# Minibinder mutations against a DUF2384 domain-containing protein

The target is a DUF2384 domain-containing protein from a Gemmatimonadota bacterium, and the sequence used here may be a single domain of it.

Target sequence: MGKGQAREAEAVRELVRWMRAELGLTFGDLSRITRASQRTVQRWEGPANTGAPRPGHGARLAELRDLRRLLRLTFPRHGEAADWMFAGVPALQGRRPIDLVRQGAVGEVVGVLAGVQSGVFR

Starting binder, 70 residues: SRSVFREFREELERAPPSDPEQAREFLRRFPERRGLPPGSSESRAVIMWLAVQFGLSPEELRREEAAAAR

Predicted structure:
């Protein structure tokens, strides 16, 4: 396996672990979000996994990477990102970000965070 | 003792701002009442929380905070 594939496998493993540890997303949640089987998501987190994800999962994993990046930038203090994810948010019409993410609507949550970071809001 | 940020969160839960202007007013009142220094990590956390709740500009809120502290 190439050096780039090994780095990608490590990055995906770290992402999956982070989503589970910090946001409490289950393997089932991540399976729904990524449209990968639960067994595939479990394999991605596994310490022996050295394979890059299949191309069909790349866009959804990129959205999750964006979500993590923006949450870390917005909420650098421990626990604050999770607190926001579980709160009803007026900018999301009172919906909880975690519920949107579990439904696969990661882009809506990313959009709010990206807008705040860029200053482009009305 | 509890952090200022947790006190901020508790106050929001009891009397949530209904719109962005009420959120701005809360931001003006809360740091002054608590003696929260502008630019502190707690002030930044308060600003960012309100910004993501209501789709507000953190930079504009920081400018308002700095102006109010003068």
């Amino acid at each position: 396996m190439g050096k780039g594939q090994a780095r990608e496998a490590e990055a995906v493993r770290e992402l999956v672990r982070w989503m589970r540890a910090e946001l409490g997303l289950t393997f089932g949640d991540l399976s729904r979000i990524t449209r990968a089987s639960q067994r595939t998501v479990q394999r991605w987190e596994g310490p022996a996994n050295t394979g890059a994800p299949r191309p069909g999962h790349g866009a959804r994993l990129a959205e999750l990477r964006d979500l993590r990046r923006l949450l870390r930038l917005t909420f650098p203090r421990h626990g604050e990102a999770a607190d926001w994810m579980f709160a009803g948010v007026p900018a999301l019409q009172g919906r909880r970000p975690i519920d949107l993410v579990r439904q696969g609507a990661v882009g809506e949550v990313v959009g709010v965070l990206a807008g705040v970071q860029s200053g482009v809001f009305r | 003792s509890r952090s200022v940020f947790r006190e901020f969160r508790e106050e929001l839960e009891r009397a949530p701002p209904s719109d962005p202007e009420q959120a701005r007013e809360f931001l003006r009142r809360f740091p002054e009442r608590r003696g929260l220094p502008p630019g502190s990590s707690e002030s930044r956390a308060v600003i960012m929380w309100l910004a993501v709740q209501f789709g507000l500009s953190p930079e504009e809120l920081r400018r308002e905070e700095a102006a109010a502290a003068r």

The site is a largely helical surface of the target where the nonpolar F75, W84, A87, V89, P90 and V116 lie alongside the charged R77, E80 and D83. The starting binder meets it mainly through helix 3, which carries M48, W49, A51, V52, Q53 and F54. Binder F5 and R9 reach in from helix 1, and P58 from helix 4.

All structures and binding outcomes here come from computational prediction, and none is measured. Each mutant is compared with the parent sequence, meaning the best design up to that point.

## M48R

Probably, M48R leaves the binder holding the target far less tightly than the starting sequence does. Binder M48, on helix 3, rests against target T74, but with arginine there the model cannot place the binder reliably. A positive group that needs water or an acidic partner may be a poor substitute for methionine's nonpolar tip. The mutation is dropped.

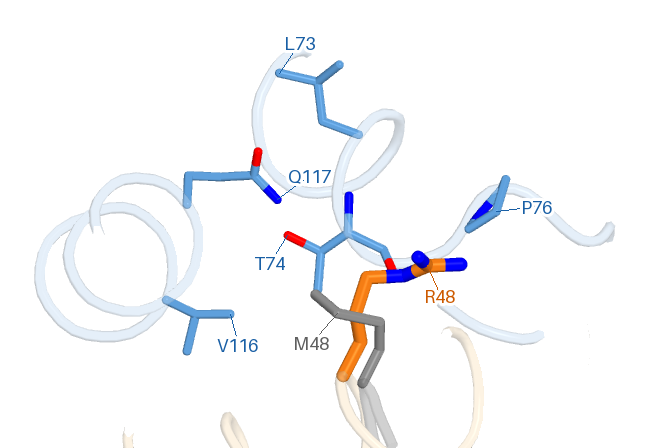
M48R beside target T74, P76 and V116, with the old side chain in gray, the new one in orange and target residues in blue. Throughout, dashed lines are the polar contacts of just the one model drawn; only those that persist from model to model count as bonds in the text.

## F5Y/E42M

In terms of binding the target, F5Y/E42M presumably makes the binder inferior to the parent sequence. Binder F5 lies against target E80, while E42 on helix 3 only grazes target R77. The mutant adds a hydroxyl to the ring and removes the acid near the arginine, and its docking becomes uncertain. Either mutation could be responsible, and neither is kept.

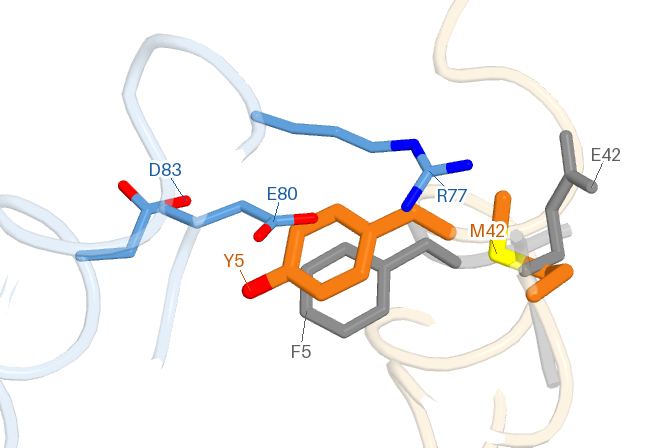
F5Y/E42M with target R77, E80 and D83.

## E42W

Computationally, the binder carrying E42W binds unfavorably compared with the parent sequence. The glutamate's light touch on target R77 is gone, and the tryptophan finds no lasting contact of its own. An indole can stack against arginine, but here it seems to give up a complementary charge for nothing. E42 stays.

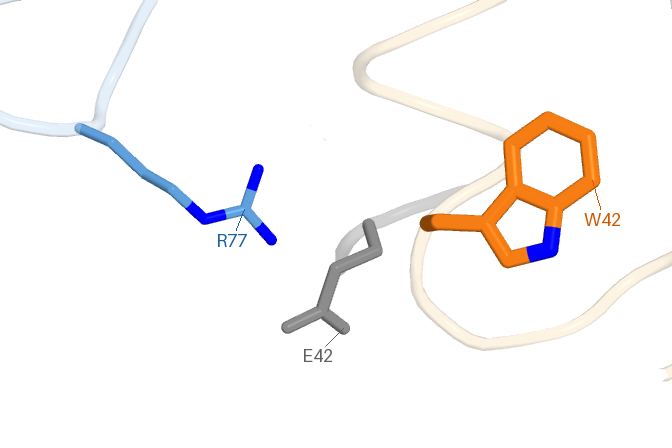
E42W near target R77.

## V52K

With V52K, predicted binding comes out much weaker than for the parent sequence. Binder V52 sits on helix 3 among target F75, W84 and V116, and the lysine mutant has no dependable bound position. Such hydrophobic surroundings probably offer neither room for a long side chain nor compensation for burying its charge. V52 stays.

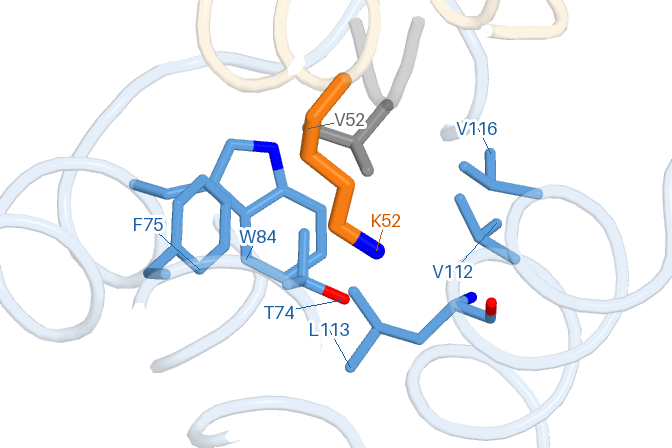
V52K laid onto the parent's pose, with target F75, W84, V112, L113 and V116.

## W49Y

The modelled interaction between the target and the W49Y mutant suffers badly. Binder W49 spreads its indole across target F75, D83, W84 and A87 in the middle of the site. Tyrosine is still aromatic, but it is smaller and ends in a hydroxyl, and the complex no longer forms convincingly. Simply shrinking this ring may leave the surface poorly fitted, and the mutation is dropped.

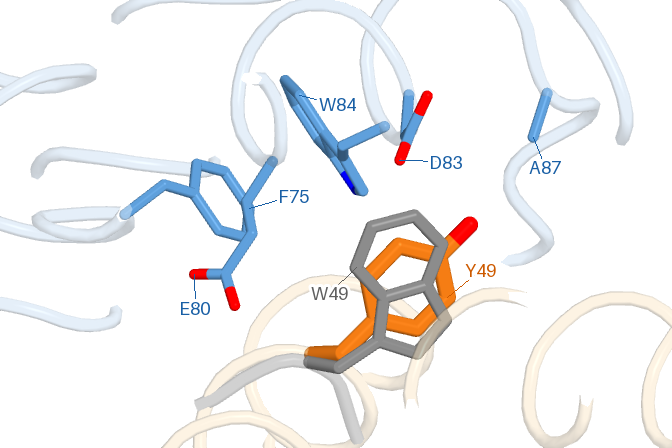
W49Y with target F75, D83, W84 and A87.

## G55V

The sequence containing G55V is predicted to bind the target more tightly. Binder G55, in the loop after helix 3, has no side chain and only skims target A91 and F121. Valine reaches target V112, G115, V116 and R122, and its backbone hydrogen bonds to that of R122. Binder S57 and P58 also settle against target F121.

Binder Q53 loses its hydrogen bond to target W84 and its contact with V89, but covering more nonpolar surface appears to outweigh this. G55V becomes part of the parent sequence.

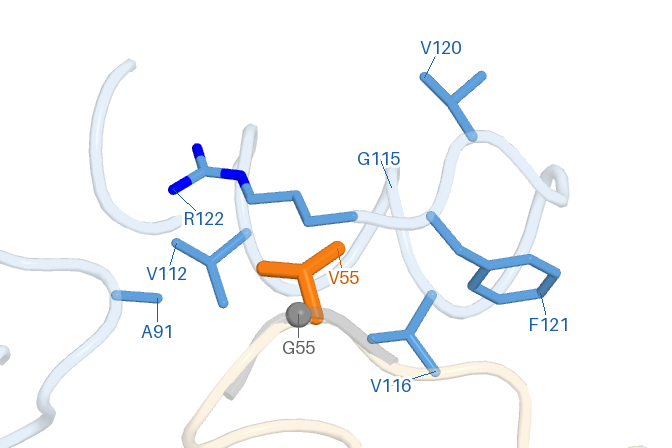
G55V with target V112, G115, V116, F121 and R122.

## F54N

F54N probably leaves the binder attached far less tightly than the new parent sequence. Binder F54, at the end of helix 3, lies against target P90, a common pairing of aromatic ring and proline. With asparagine, the binder's placement becomes unreliable. A small polar amide likely cannot replace the ring's broad nonpolar face, so F54 stays.

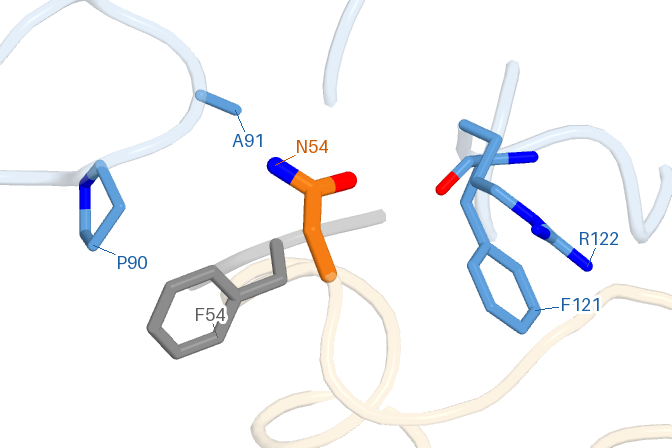
F54N with target P90, A91, F121 and R122.

## M48W

As a binder of the target, the M48W mutant is presumably much inferior to the parent sequence. The methionine's contact with target T74 gives way to a complex with no well-defined arrangement. Tryptophan is hydrophobic too, so charge cannot be the only concern here, and its rigid bulk may not fit. It is not kept.

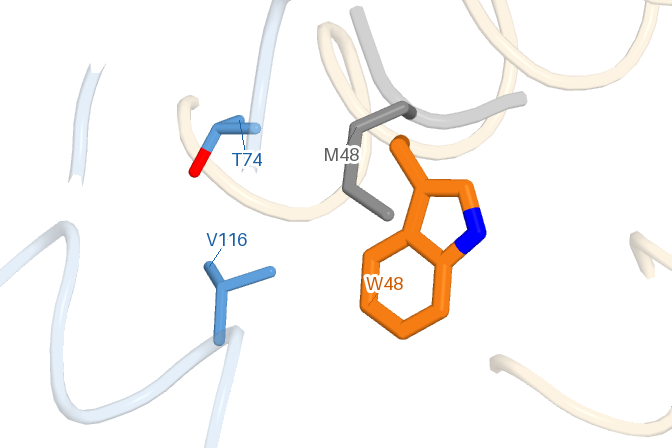
M48W with target T74 and V116.

## M48L

In the computation, the binder carrying M48L compares very unfavorably with the parent sequence. Leucine is close to methionine in size and greasiness, yet the model again fails to settle on a docking. Taken with arginine and tryptophan, this suggests that the spot beside target T74 suits a slender, unbranched, uncharged chain. M48 stays.

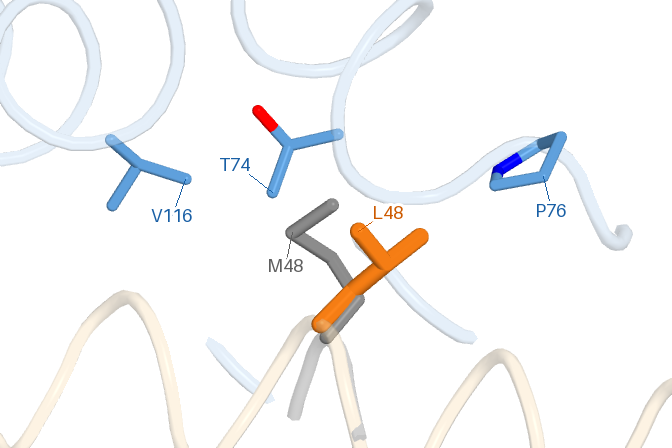
M48L with target T74, P76 and V116.

## E42D

With E42D, binding is predicted to be much stronger than for the parent sequence. In this parent, binder E42 already forms a salt bridge with target R77. Aspartate keeps that bridge, and neighboring binder S41 gains a hydrogen bond to the same arginine.

The shorter acid may hold R77 closer to the start of helix 3, where both residues can reach it. A preference for negative charge also fits the earlier tryptophan and methionine mutants. E42D is carried forward alongside G55V.

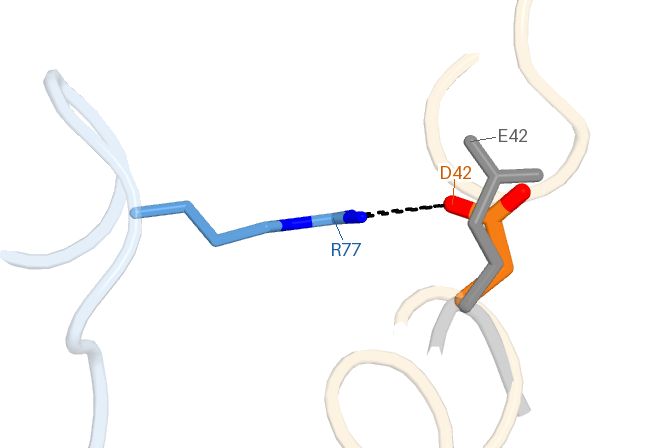
E42D with target R77.

## S41L/F54Y

The predicted interaction between the target and the S41L/F54Y mutant suffers greatly. Leucine cannot make serine's hydrogen bond to target R77 and has no stable contact in its place. Tyrosine still lies against target P90, but the binder shifts, so that its M48 leaves target T74 and its V55 leaves G115 and V116. The shift cannot be assigned to either mutation alone, and both are dropped.

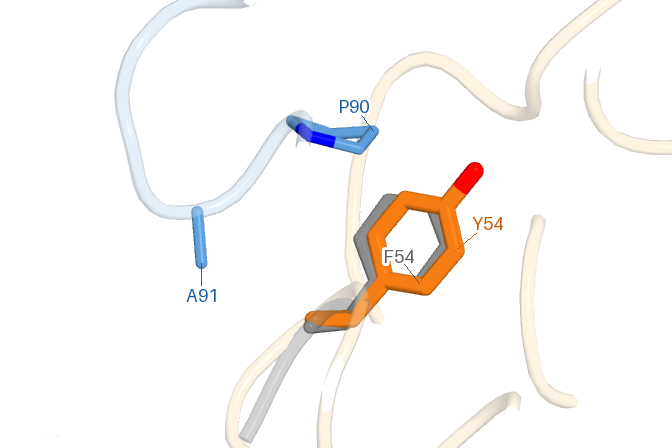
F54Y with target P90 and A91.

## L56E

The sequence containing L56E is expected to bind the target far more loosely. Binder L56, in the loop, only brushes target V116, F121 and R122. Glutamate keeps just the faint contact with V116 and forms no salt bridge with R122. Binder V55 loses target G115, while binder S41 gains a backbone hydrogen bond to target R77 and A45 moves against that arginine.

These modest changes do not explain so large a drop, though leucine may help hold the loop in shape. L56 stays.

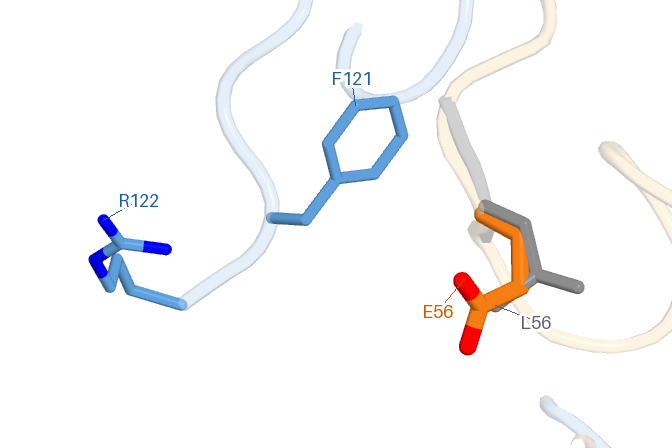
L56E with target F121 and R122.

## A45K

Most likely, A45K leaves the binder gripping the target much less tightly. Binder A45, on helix 3, sits just within reach of target R77 and E80. Lysine could in principle pair with E80, but no trustworthy complex emerges. It may crowd the space or repel R77, and it is not kept.

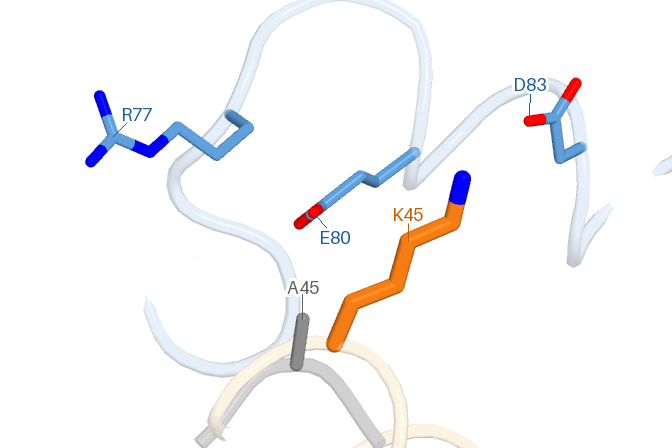
A45K with target R77, E80 and D83.

## S41E

For binding the target, S41E presumably puts the binder on par with the parent sequence. Serine's hydrogen bond to target R77 gives way to a glancing contact, and binder V55 loses touch with target V116. General attraction between the acid and the arginine may offset these losses, which would make that particular hydrogen bond replaceable. With no gain, S41 stays.

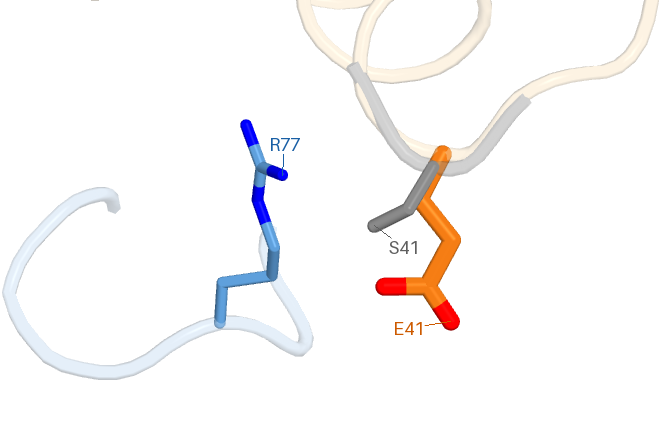
S41E with target R77.

## W49F

Computationally, the binder carrying W49F binds far less favorably than the parent sequence. Tryptophan's contacts with target F75, D83, W84 and A87 are exchanged for an uncertain docking. Phenylalanine has no hydroxyl, so the earlier tyrosine result probably reflects more than polarity. With the neighboring residues unchanged, a smaller ring seems to fit poorly, and the parent keeps W49.

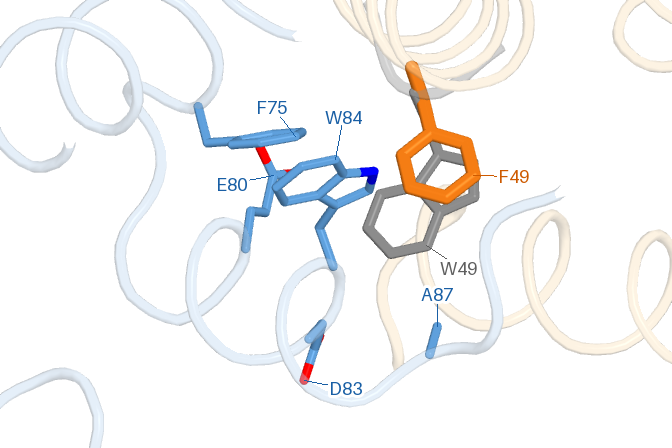
W49F with target F75, D83, W84 and A87.

## R9K/W49M

With R9K/W49M, modelled binding comes out far weaker than for the parent sequence. Binder R9 forms a salt bridge with target D83, and W49 covers the adjoining surface around target F75 and W84. Lysine keeps the charge with fewer hydrogen bond donors, methionine removes the ring altogether, and the binder finds no reliable seat. The earlier mutants make W49M a suspect, but R9K is not tested alone. Neither is kept.

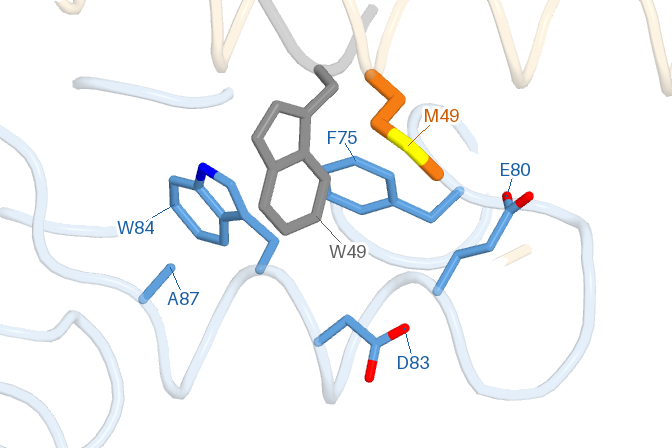
W49M with target F75, D83, W84 and A87.

## W49F/V52A

The predicted interaction between the target and the W49F/V52A mutant benefits. Binder F49 keeps target F75 and W84 but gives up D83 and A87. One helical turn away, A52 also keeps F75 and W84, lets go of V116 and gains a backbone hydrogen bond to W84. Binder R9 now lies against target D83, while Q53 hydrogen bonds to the backbone of target G88 and regains V89.

W49F alone is predicted to be much worse on this same parent, so V52A makes the difference when phenylalanine is present. Shrinking both side chains may let helix 3 settle closer to the target. V52A is not tested alone, so its value beside tryptophan is unknown. Both mutations join the parent sequence.

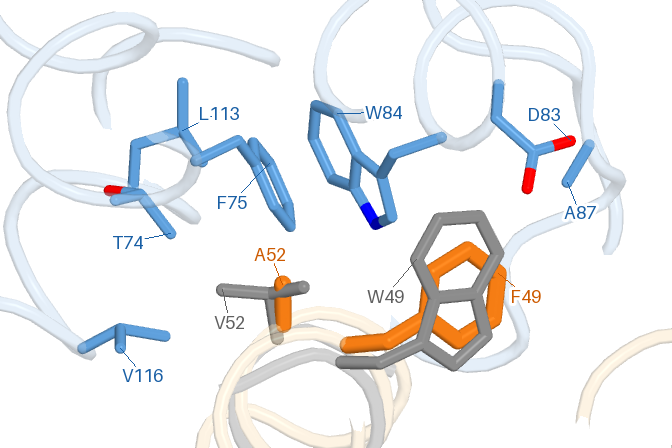
W49F/V52A with target F75, D83, W84, A87 and V116.

## S41E/M48R

The sequence containing S41E/M48R is computed to bind the target much more loosely. Binder E41 lies against target R77 in place of serine's hydrogen bond, but comes close to the like charge of E80. Binder R48 trades target T74 for F75 and P76 and forms a salt bridge with E80, while approaching the positive R77. Binder R9 no longer rests against target D83, and Q53 loses a hydrogen bond to W84.

The new salt bridge apparently does not pay for the repulsions and lost contacts. The single mutants point toward M48R as the main cause, although they come from earlier parents. Both mutations are dropped.

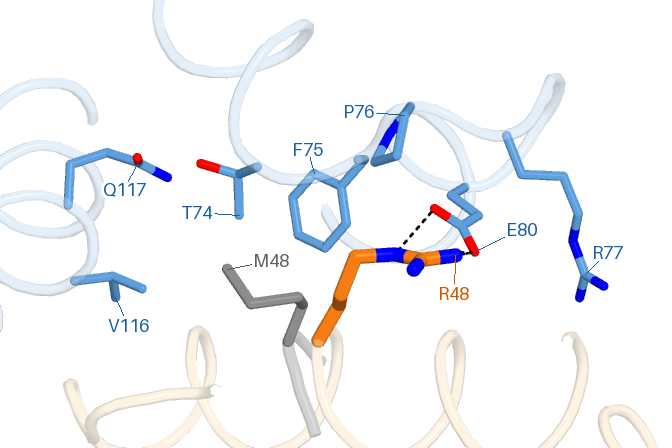
M48R with target T74, F75, P76, R77 and E80.

## The resulting design

The best design overall is E42D/W49F/V52A/G55V. It is predicted to bind far better than the starting sequence, and its interface is modelled with confidence.

Final binder: SRSVFREFREELERAPPSDPEQAREFLRRFPERRGLPPGSSDSRAVIMFLAAQFVLSPEELRREEAAAAR

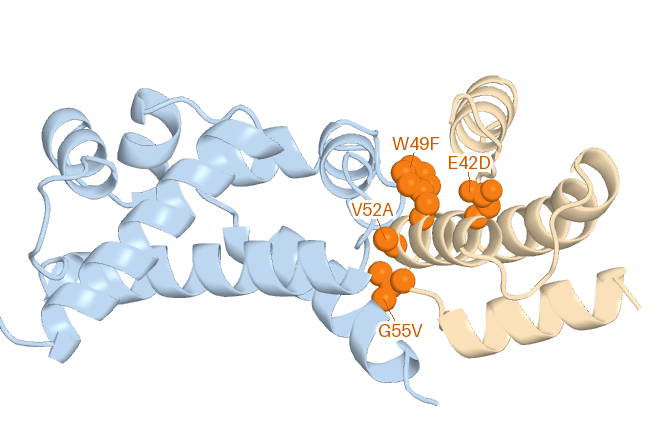
The whole final complex, with the target in pale blue, the binder in pale orange and the side chains that differ from the start as orange spheres.

## What the target wants from a binder

The predictions favor a closely fitted nonpolar face on binder helix 3. Against target F75 and W84, the best combination is F49 with the small A52, and the two need to be chosen together. Target T74 is best met by the flexible M48, and P90 by the ring of F54. In the following loop, V55 covers target V112 and G115, and P58 beyond it covers V116.

Polar contacts border this face. The predictions favor a short acid at binder position 42 for target R77, supported by serine at 41, where glutamate does about as well. Binder R9 pairs with target D83, F5 lies against E80, and Q53 hydrogen bonds to W84, G88 and A91, though none of these binder residues is mutated on its own.

The predictions disfavor lysine at binder positions 45 and 52, glutamate at 56, asparagine at 54, tryptophan at 42 and every tested replacement of M48. They also disfavor a smaller residue at 49 while valine remains at 52.